Designing a minibinder for an actinomycete single-strand binding protein

A phenylalanine sits between a histidine and an arginine along one face of a strand in the target, a single-strand binding protein from Actinomycetes. Every structure and outcome described here is a computer prediction, and nothing has been measured in an assay.

Target sequence: MTIPTQMSLTGFIATAPQLTFGQNGVARLHTRVGVDQYRQETDGGWTKLDPTFHDLVMFHTRAERAYGRFQVGDQIIASGYVHEFERTRNGASEMREQFVAKRMGHDPDRTKYEIHRRQPDHTPEPPGPGATPPTLHAV

Starting binder: MSAFERLVDESFKEAKENNYYVTFRVKDGDDEVTMTDLPNPNYDESFTVLEFIEHEFPSGSFTLEVEFRPA

In silico complex, binder last:
Amino acid sequence: MTIPTQMSLTGFIATAPQLTFGQNGVARLHTRVGVDQYRQETDGGWTKLDPTFHDLVMFHTRAERAYGRFQVGDQIIASGYVHEFERTRNGASEMREQFVAKRMGHDPDRTKYEIHRRQPDHTPEPPGPGATPPTLHAV
Amino acid sequence: MSAFERLVDESFKEAKENNYYVTFRVKDGDDEVTMTDLPNPNYDESFTVLEFIEHEFPSGSFTLEVEFRPA
């Protein structure tokens, strides 16, 4: 049995994530991810190029959670695969692609954040006045 | 399950069983998308195709054609 791998995409959130729902009720998150580009020079140095930008989509509950957890400028690592397609509009064709993310996380090498770890045997405290119940997506 | 959802699901099942590439052609007027996949157990390509069509052709006024080719 081989290691079950996925592709990865590392970059930054370039557009505000958008959450939509299909007629079947399945959530879809869409954003664009910027990927910094570099060229190695003949003298061994590196030149930074303009970023490239790529469509990223997520589906289901993970998309709903990501909508609340990612914003423009966030540095991310996503795992999934590339979905390729050809689009023809008014007789003009182009090859397009989108990254279908199965997982997405903030990149700890590029972002400081706190991790709230589950503690064994911890009894949850009752919500205080004005506490909001866990949020579900809108119907 | 709608007829187009059933067609996509059955097409991926057929392609997986026979090791076929499957091509979907979706057309609404002058807007056409072609997607070709070889089913992969690590990805949910059927779901990706369904959600792509739902998002990019929300009016439901498209035609869908399916073609198979041996891998």
């Amino acid at each position: 049995m081989t290691i079950p791998t996925q592709m990865s995409l590392t970059g930054f959130i370039a557009t505000a994530p958008q959450l939509t729902f299909g007629q079947n009720g399945v959530a879809r998150l869409h954003t664009r991810v910027g990927v910094d580009q570099y060229r190695q020079e003949t003298d061994g140095g590196w030149t930074k190029l303009d970023p490239t930008f790529h469509d990223l989509v997520m589906f289901h509950t993970r998309a709903e959670r990501a909508y609340g957890r990612f914003q423009v400028g966030d540095q991310i690592i996503a795992s999934g695969y590339v979905h390729e397609f050809e689009r023809t509009r008014n007789g003009a064709s182009e090859m397009r692609e989108q990254f279908v993310a199965k997982r997405m996380g903030h990149d700890p090498d590029r972002t400081k954040y706190e991790i709230h770890r589950r503690q064994p045997d911890h009894t949850p405290e009752p919500p205080g006045p004005g506490a909001t119940p866990p949020t579900l997506h809108a119907v | 399950m709608s007829a187009f959802e059933r067609l996509v699901d059955e097409s991926f099942k057929e392609a997986k069983e026979n090791n076929y590439y499957v091509t979907f052609r979706v057309k609404d007027g002058d807007d056409e998308v072609t997607m070709t996949d070889l089913p992969n157990p690590n990805y949910d390509e059927s779901f990706t195709v369904l959600e792509f069509i739902e998002h990019e052709f929300p009016s439901g006024s498209f035609t869908l054609e399916v073609e198979f080719r041996p891998a």

The 71-residue binder pairs its second strand with target Glu86 and Thr88 through backbone hydrogen bonds, and lays its second helix across target Val26, Arg28, Phe59, His83 and Phe85. Each mutant is made from the incumbent, the best binder so far, and replaces it only by scoring above it.

What happens on mutating threonine 34 to arginine and histidine 55 to valine?

Result: Predicted affinity falls. Binder Arg34 keeps the strand's backbone bond to target Glu86. On the helix, Val55 still touches target Arg28 but cannot hydrogen-bond to it as histidine does, a plausible cost, though neither mutation is tested alone.

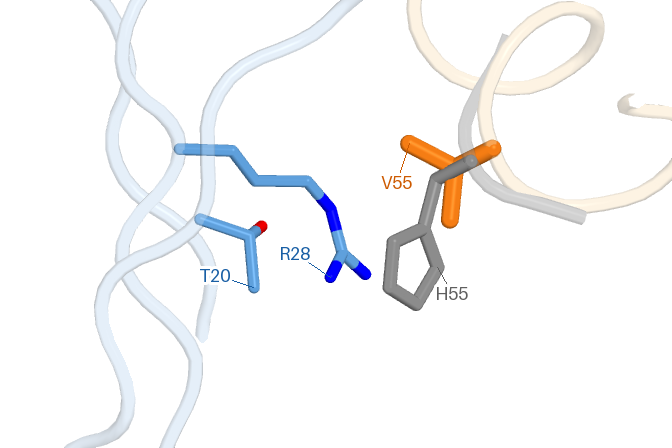
Histidine 55 (gray) to valine (orange), with target Thr20 and Arg28 in blue. Dashes in these pictures mark polar contacts in a single prediction; the text goes by what most predictions agree on, which may be fewer bonds.

How does the binder fare with aspartate 30 to glutamine and aspartate 31 to glutamine?

Result: It scores about level, and the incumbent stays. Loop residue Gln30 loses its hold on target Asn90, while Gln31 replaces salt bridges to target Arg87 and Arg89 with hydrogen bonds. Neutral polar contacts apparently suffice here.

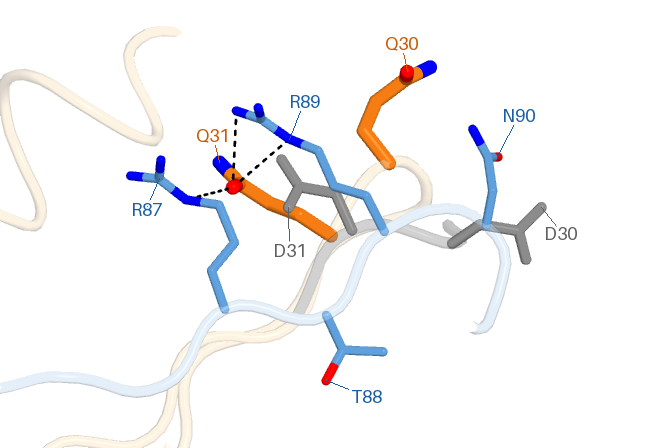
Aspartates 30 and 31 to glutamine, near target Arg87, Thr88, Arg89 and Asn90.

What follows from lysine 13 to alanine with aspartate 37 to histidine?

Result: The modelled interface improves, and both mutations are kept. Position 13, in the first helix, has no stable target contact either way, and strand residue His37 only grazes target His83. The benefit may be indirect: in a binder loop, Asn42 now meets target Pro4 and Gln6, and Asp44 hydrogen-bonds to target Tyr81.

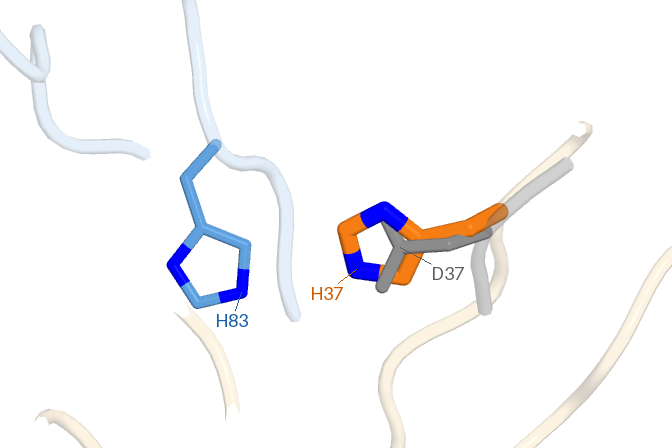
Aspartate 37 to histidine, beside target His83.

What about glutamate 32 to tyrosine and valine 33 to histidine?

Result: Predicted affinity falls sharply, and the binder cannot be placed reliably. In the incumbent, Glu32 pairs with the backbone of target Thr88, and Val33 rests against target Phe85 and Arg87. Bulky rings may disrupt this strand pairing.

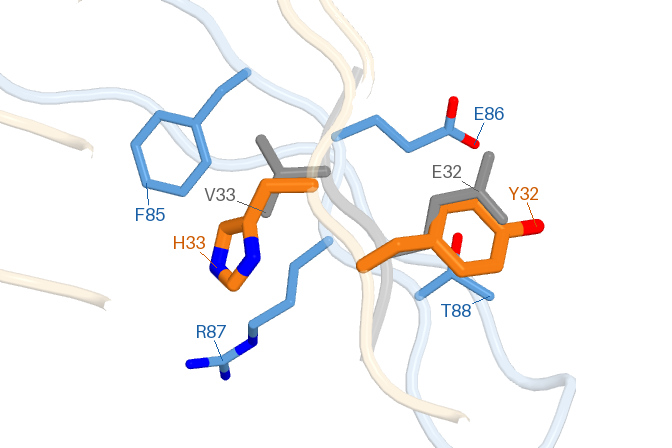
Glutamate 32 to tyrosine and valine 33 to histidine, along target Phe85 through Thr88.

How do threonine 34 to asparagine and phenylalanine 52 to lysine compare with the incumbent?

Result: The mutant scores below it. Binder Asn34 preserves the backbone bond. Helix residue Lys52 still lies on target His83 and Phe85 and hydrogen-bonds to Gln98, but brings positive charge near target Arg28, probably unfavorably. Binder Asp30 also loses target Asn90, and binder Asp31 its bridge to target Arg87.

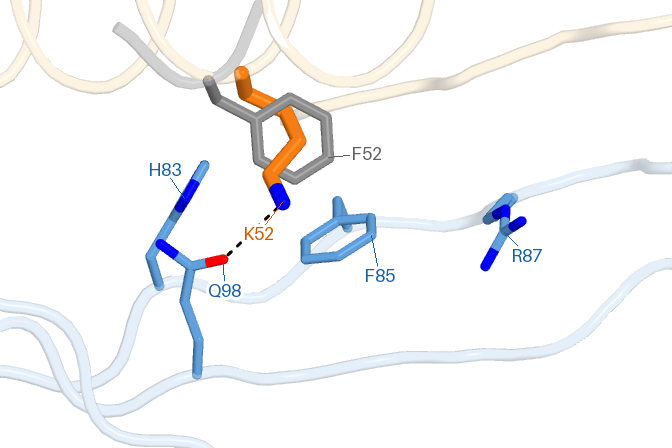
Phenylalanine 52 to lysine, among target His83, Phe85, Arg87 and Gln98.

What comes of leucine 50 to isoleucine with glutamate 54 to tyrosine?

Result: Predicted affinity rises, making this the incumbent. Neither residue at 50 steadily touches the target. Where binder Glu54 meets target Gly22 and Gln23, Tyr54 covers Gln23 and Asn24. Binder His55 and Pro58 gain hydrogen bonds to target Gly22 and Gln23 respectively, although binder Asn42 loses its contacts. The helix end seems better seated against this target loop.

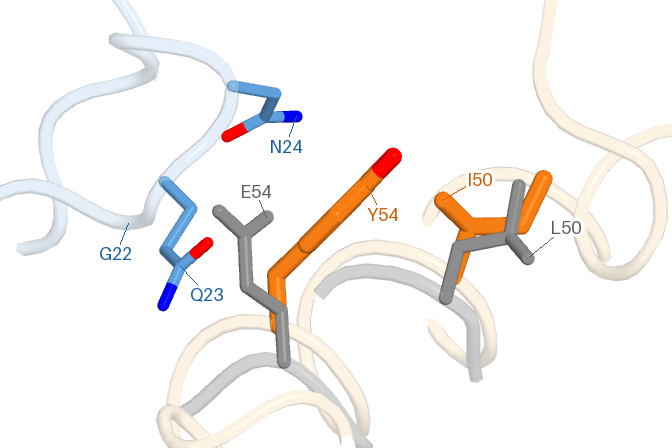
Leucine 50 to isoleucine and glutamate 54 to tyrosine, with target Gly22, Gln23 and Asn24.

What is the effect of glutamate 32 to alanine and glutamate 51 to arginine?

Result: The modelled interface deteriorates severely, leaving no dependable arrangement. The incumbent's Glu51 hydrogen-bonds to target Asn24 and lies against Val26 and Phe59. A long, positive arginine may fit poorly there, though the strand mutation could contribute.

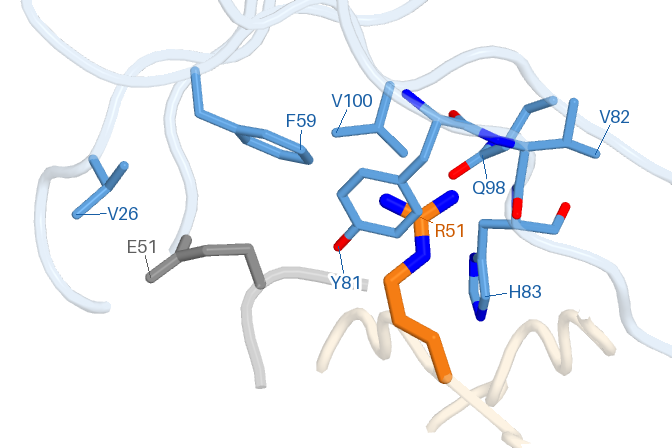
Glutamate 51 to arginine, overlaid on the earlier pose near target Val26, Phe59 and His83.

And glutamate 51 to glutamine with tyrosine 54 to arginine?

Result: Predicted affinity holds roughly steady, so the pair is not adopted. Binder Gln51 stays on target Val26 and Phe59 without the Asn24 bond, and binder Arg54 touches only target Asn24. Binder His55 trades target Phe21 and Gly22 for a hydrogen bond to Arg28. Gains and losses may cancel.

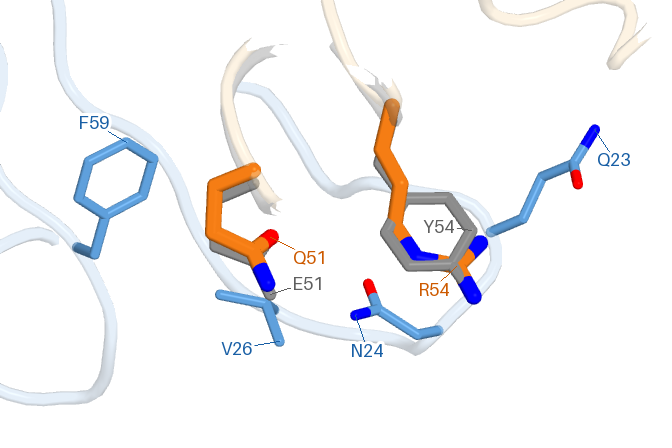
Glutamate 51 to glutamine and tyrosine 54 to arginine, with target Gln23, Asn24, Val26 and Phe59.

Where do glutamate 32 to isoleucine and histidine 55 to asparagine lead?

Result: This mutant scores below the incumbent. Binder Ile32 retains the backbone bond. Binder His55 nestles among target Phe21, Gly22 and Arg28 and bonds to the backbone of Gly22 and Val26, whereas the smaller asparagine reaches only Arg28. That is the likelier cost, along with binder Glu56 losing a salt bridge to target Arg28.

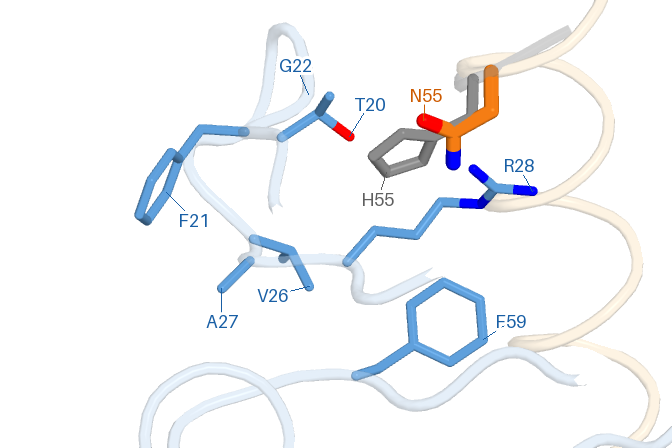
Histidine 55 to asparagine, near target Phe21, Gly22, Val26 and Arg28.

What if histidine 55 to asparagine comes with valine 33 to leucine?

Result: Predicted affinity falls steeply. Binder Asn55 scarcely reaches target Arg28, and binder Thr48, Tyr54 and Glu56 each lose a contact, despite some new packing elsewhere. Binder Leu33 still meets target Phe85 and Arg87, but the larger drop suggests that its extra length shifts the fit.

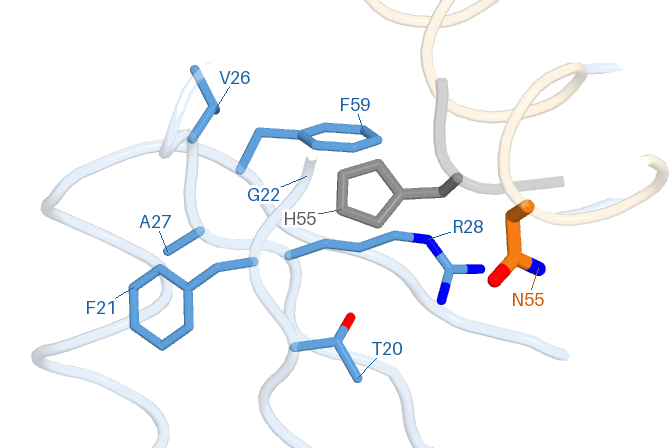
Histidine 55 to asparagine, with target Thr20, Phe21, Gly22 and Arg28.

What do aspartate 31 to glutamate and glutamate 32 to valine do?

Result: The modelled interface is about as good as before, and the incumbent remains. Binder Glu31 keeps the salt bridges to target Arg87 and Arg89. Binder Val32 keeps the bond to target Thr88, which uses only backbone atoms.

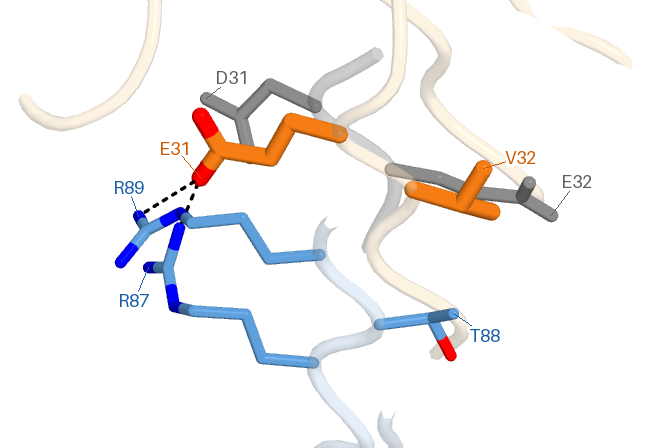
Aspartate 31 to glutamate and glutamate 32 to valine, beside target Arg87, Thr88 and Arg89.

How does phenylalanine 52 to valine fare alone?

Result: It scores far below the incumbent, with no trustworthy placement on the target. Valine is hydrophobic but presumably too short to replace an aromatic ring spanning target His83 and Phe85.

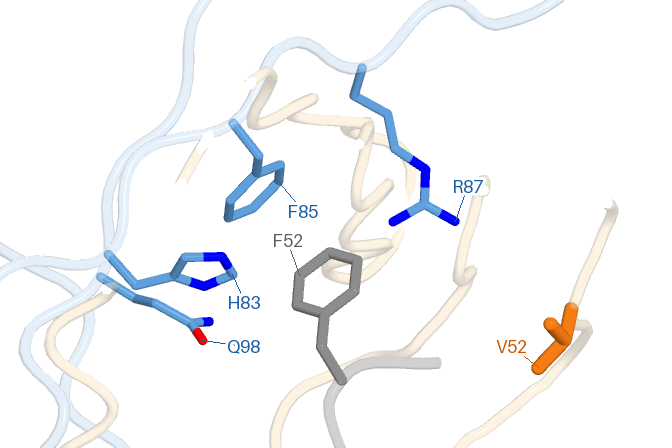
Phenylalanine 52 to valine, overlaid on the earlier pose near target His83 and Phe85.

What happens with aspartate 31 to glutamate and valine 33 to lysine?

Result: The modelled interface deteriorates greatly. Binder Lys33 still contacts target Phe85 and Arg87, but binder positions 31 and 56 lose their salt bridges to that arginine, and Asp30 its backbone bond to target Asn90. Since Glu31 is tolerated in another mutant, suspicion falls on lysine's length and positive charge.

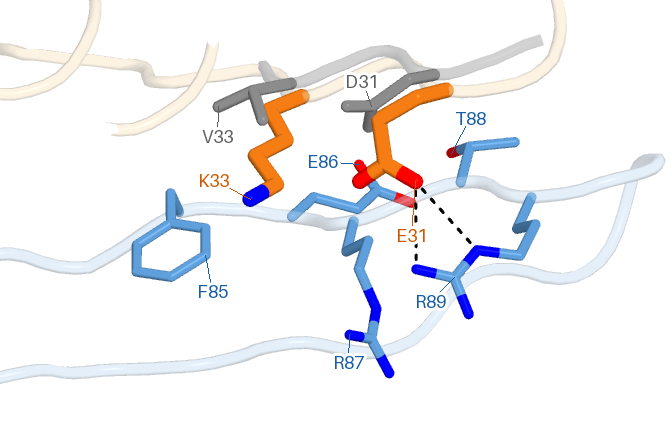
Aspartate 31 to glutamate and valine 33 to lysine, with target Phe85, Arg87 and Arg89.

What does glutamate 51 to glutamine do by itself?

Result: Predicted affinity rises, and the mutation is kept. Binder Gln51 gives up the hydrogen bond to target Asn24 but stays against Val26 and Phe59. A neutral amide probably costs less than a charge to shield from water there. In hindsight, binder Arg54 appears to offset this gain in the earlier pair.

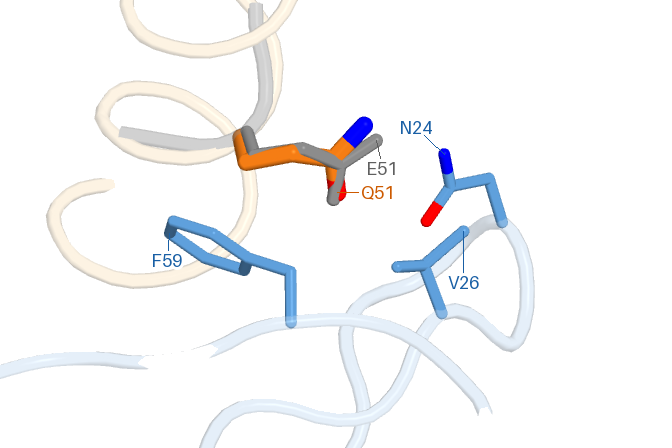
Glutamate 51 to glutamine, near target Asn24, Val26 and Phe59.

What about glutamine 51 to asparagine?

Result: The two score about the same, so glutamine stays. The shorter amide still contacts target Val26 and Phe59 and hydrogen-bonds to Asn24, while binder Phe52 reaches target Gln98. The added contacts bring no clear benefit.

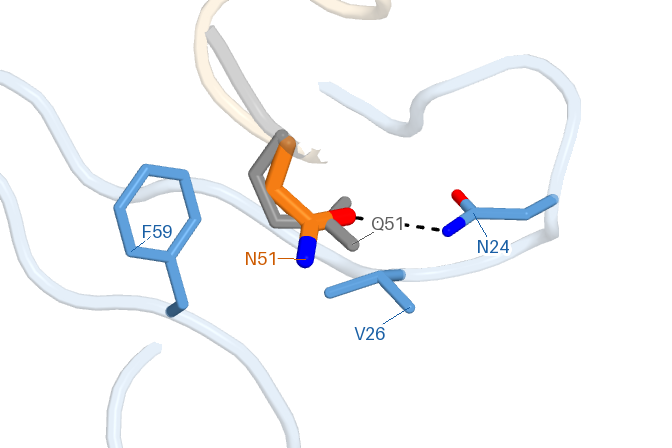
Glutamine 51 to asparagine, beside target Asn24, Val26 and Phe59.

And glutamine 51 to aspartate?

Result: Predicted affinity falls. Binder Asp51 hydrogen-bonds to target Asn24 and His60 but leaves Val26. Binder Phe47 comes off target Phe59 and His60, and binder Asp44 loses target Tyr81. Because the similarly sized asparagine is tolerated, charge is the likely problem.

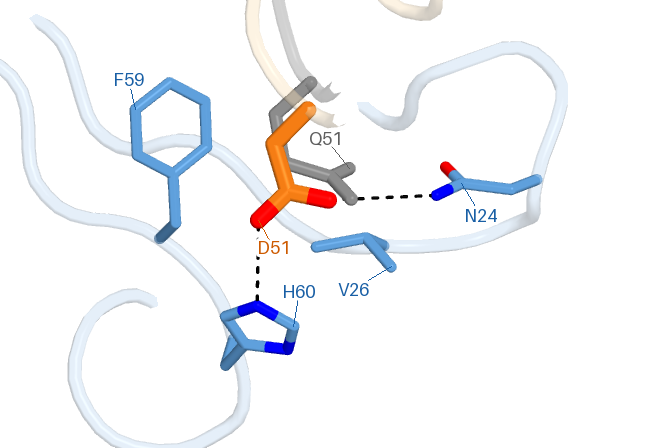
Glutamine 51 to aspartate, with target Asn24, Val26, Phe59 and His60.

The best design carries lysine 13 to alanine, aspartate 37 to histidine, leucine 50 to isoleucine, glutamate 51 to glutamine and glutamate 54 to tyrosine. It scores far above the start, and its interface is predicted with confidence.

Final binder: MSAFERLVDESFAEAKENNYYVTFRVKDGDDEVTMTHLPNPNYDESFTVIQFIYHEFPSGSFTLEVEFRPA

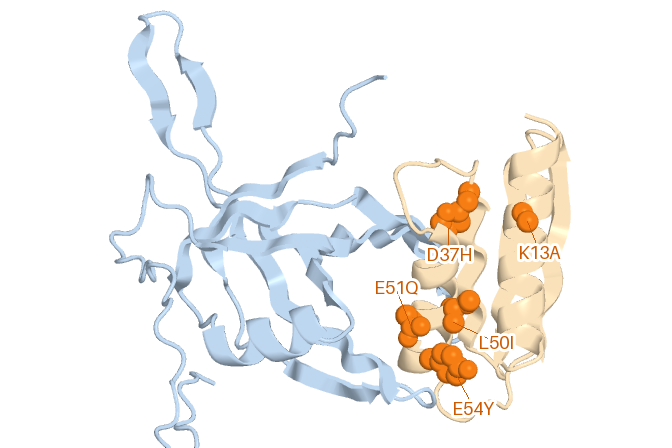
The final complex, with the target pale blue, the binder pale orange and its mutated side chains as orange spheres.

The predictions favor a binder strand paired with the backbone of target Glu86 and Thr88, with a compact valine at 33 and an aromatic phenylalanine at 52 both against target Phe85. Binder position 31 accepts an acid or glutamine facing target Arg87 and Arg89, and position 32 tolerates valine.

Along the binder helix, they favor a neutral amide at 51 against target Val26 and Phe59, histidine at 55 between target Gly22 and Arg28, and probably tyrosine at 54 on target Gln23 and Asn24. Binder Phe47, Thr48 and Glu56 also carry contacts but are never varied. The changes to avoid are charge at 51, a small or positive residue at 52 and, on the evidence of paired mutations, larger residues at 33 or smaller ones at 55.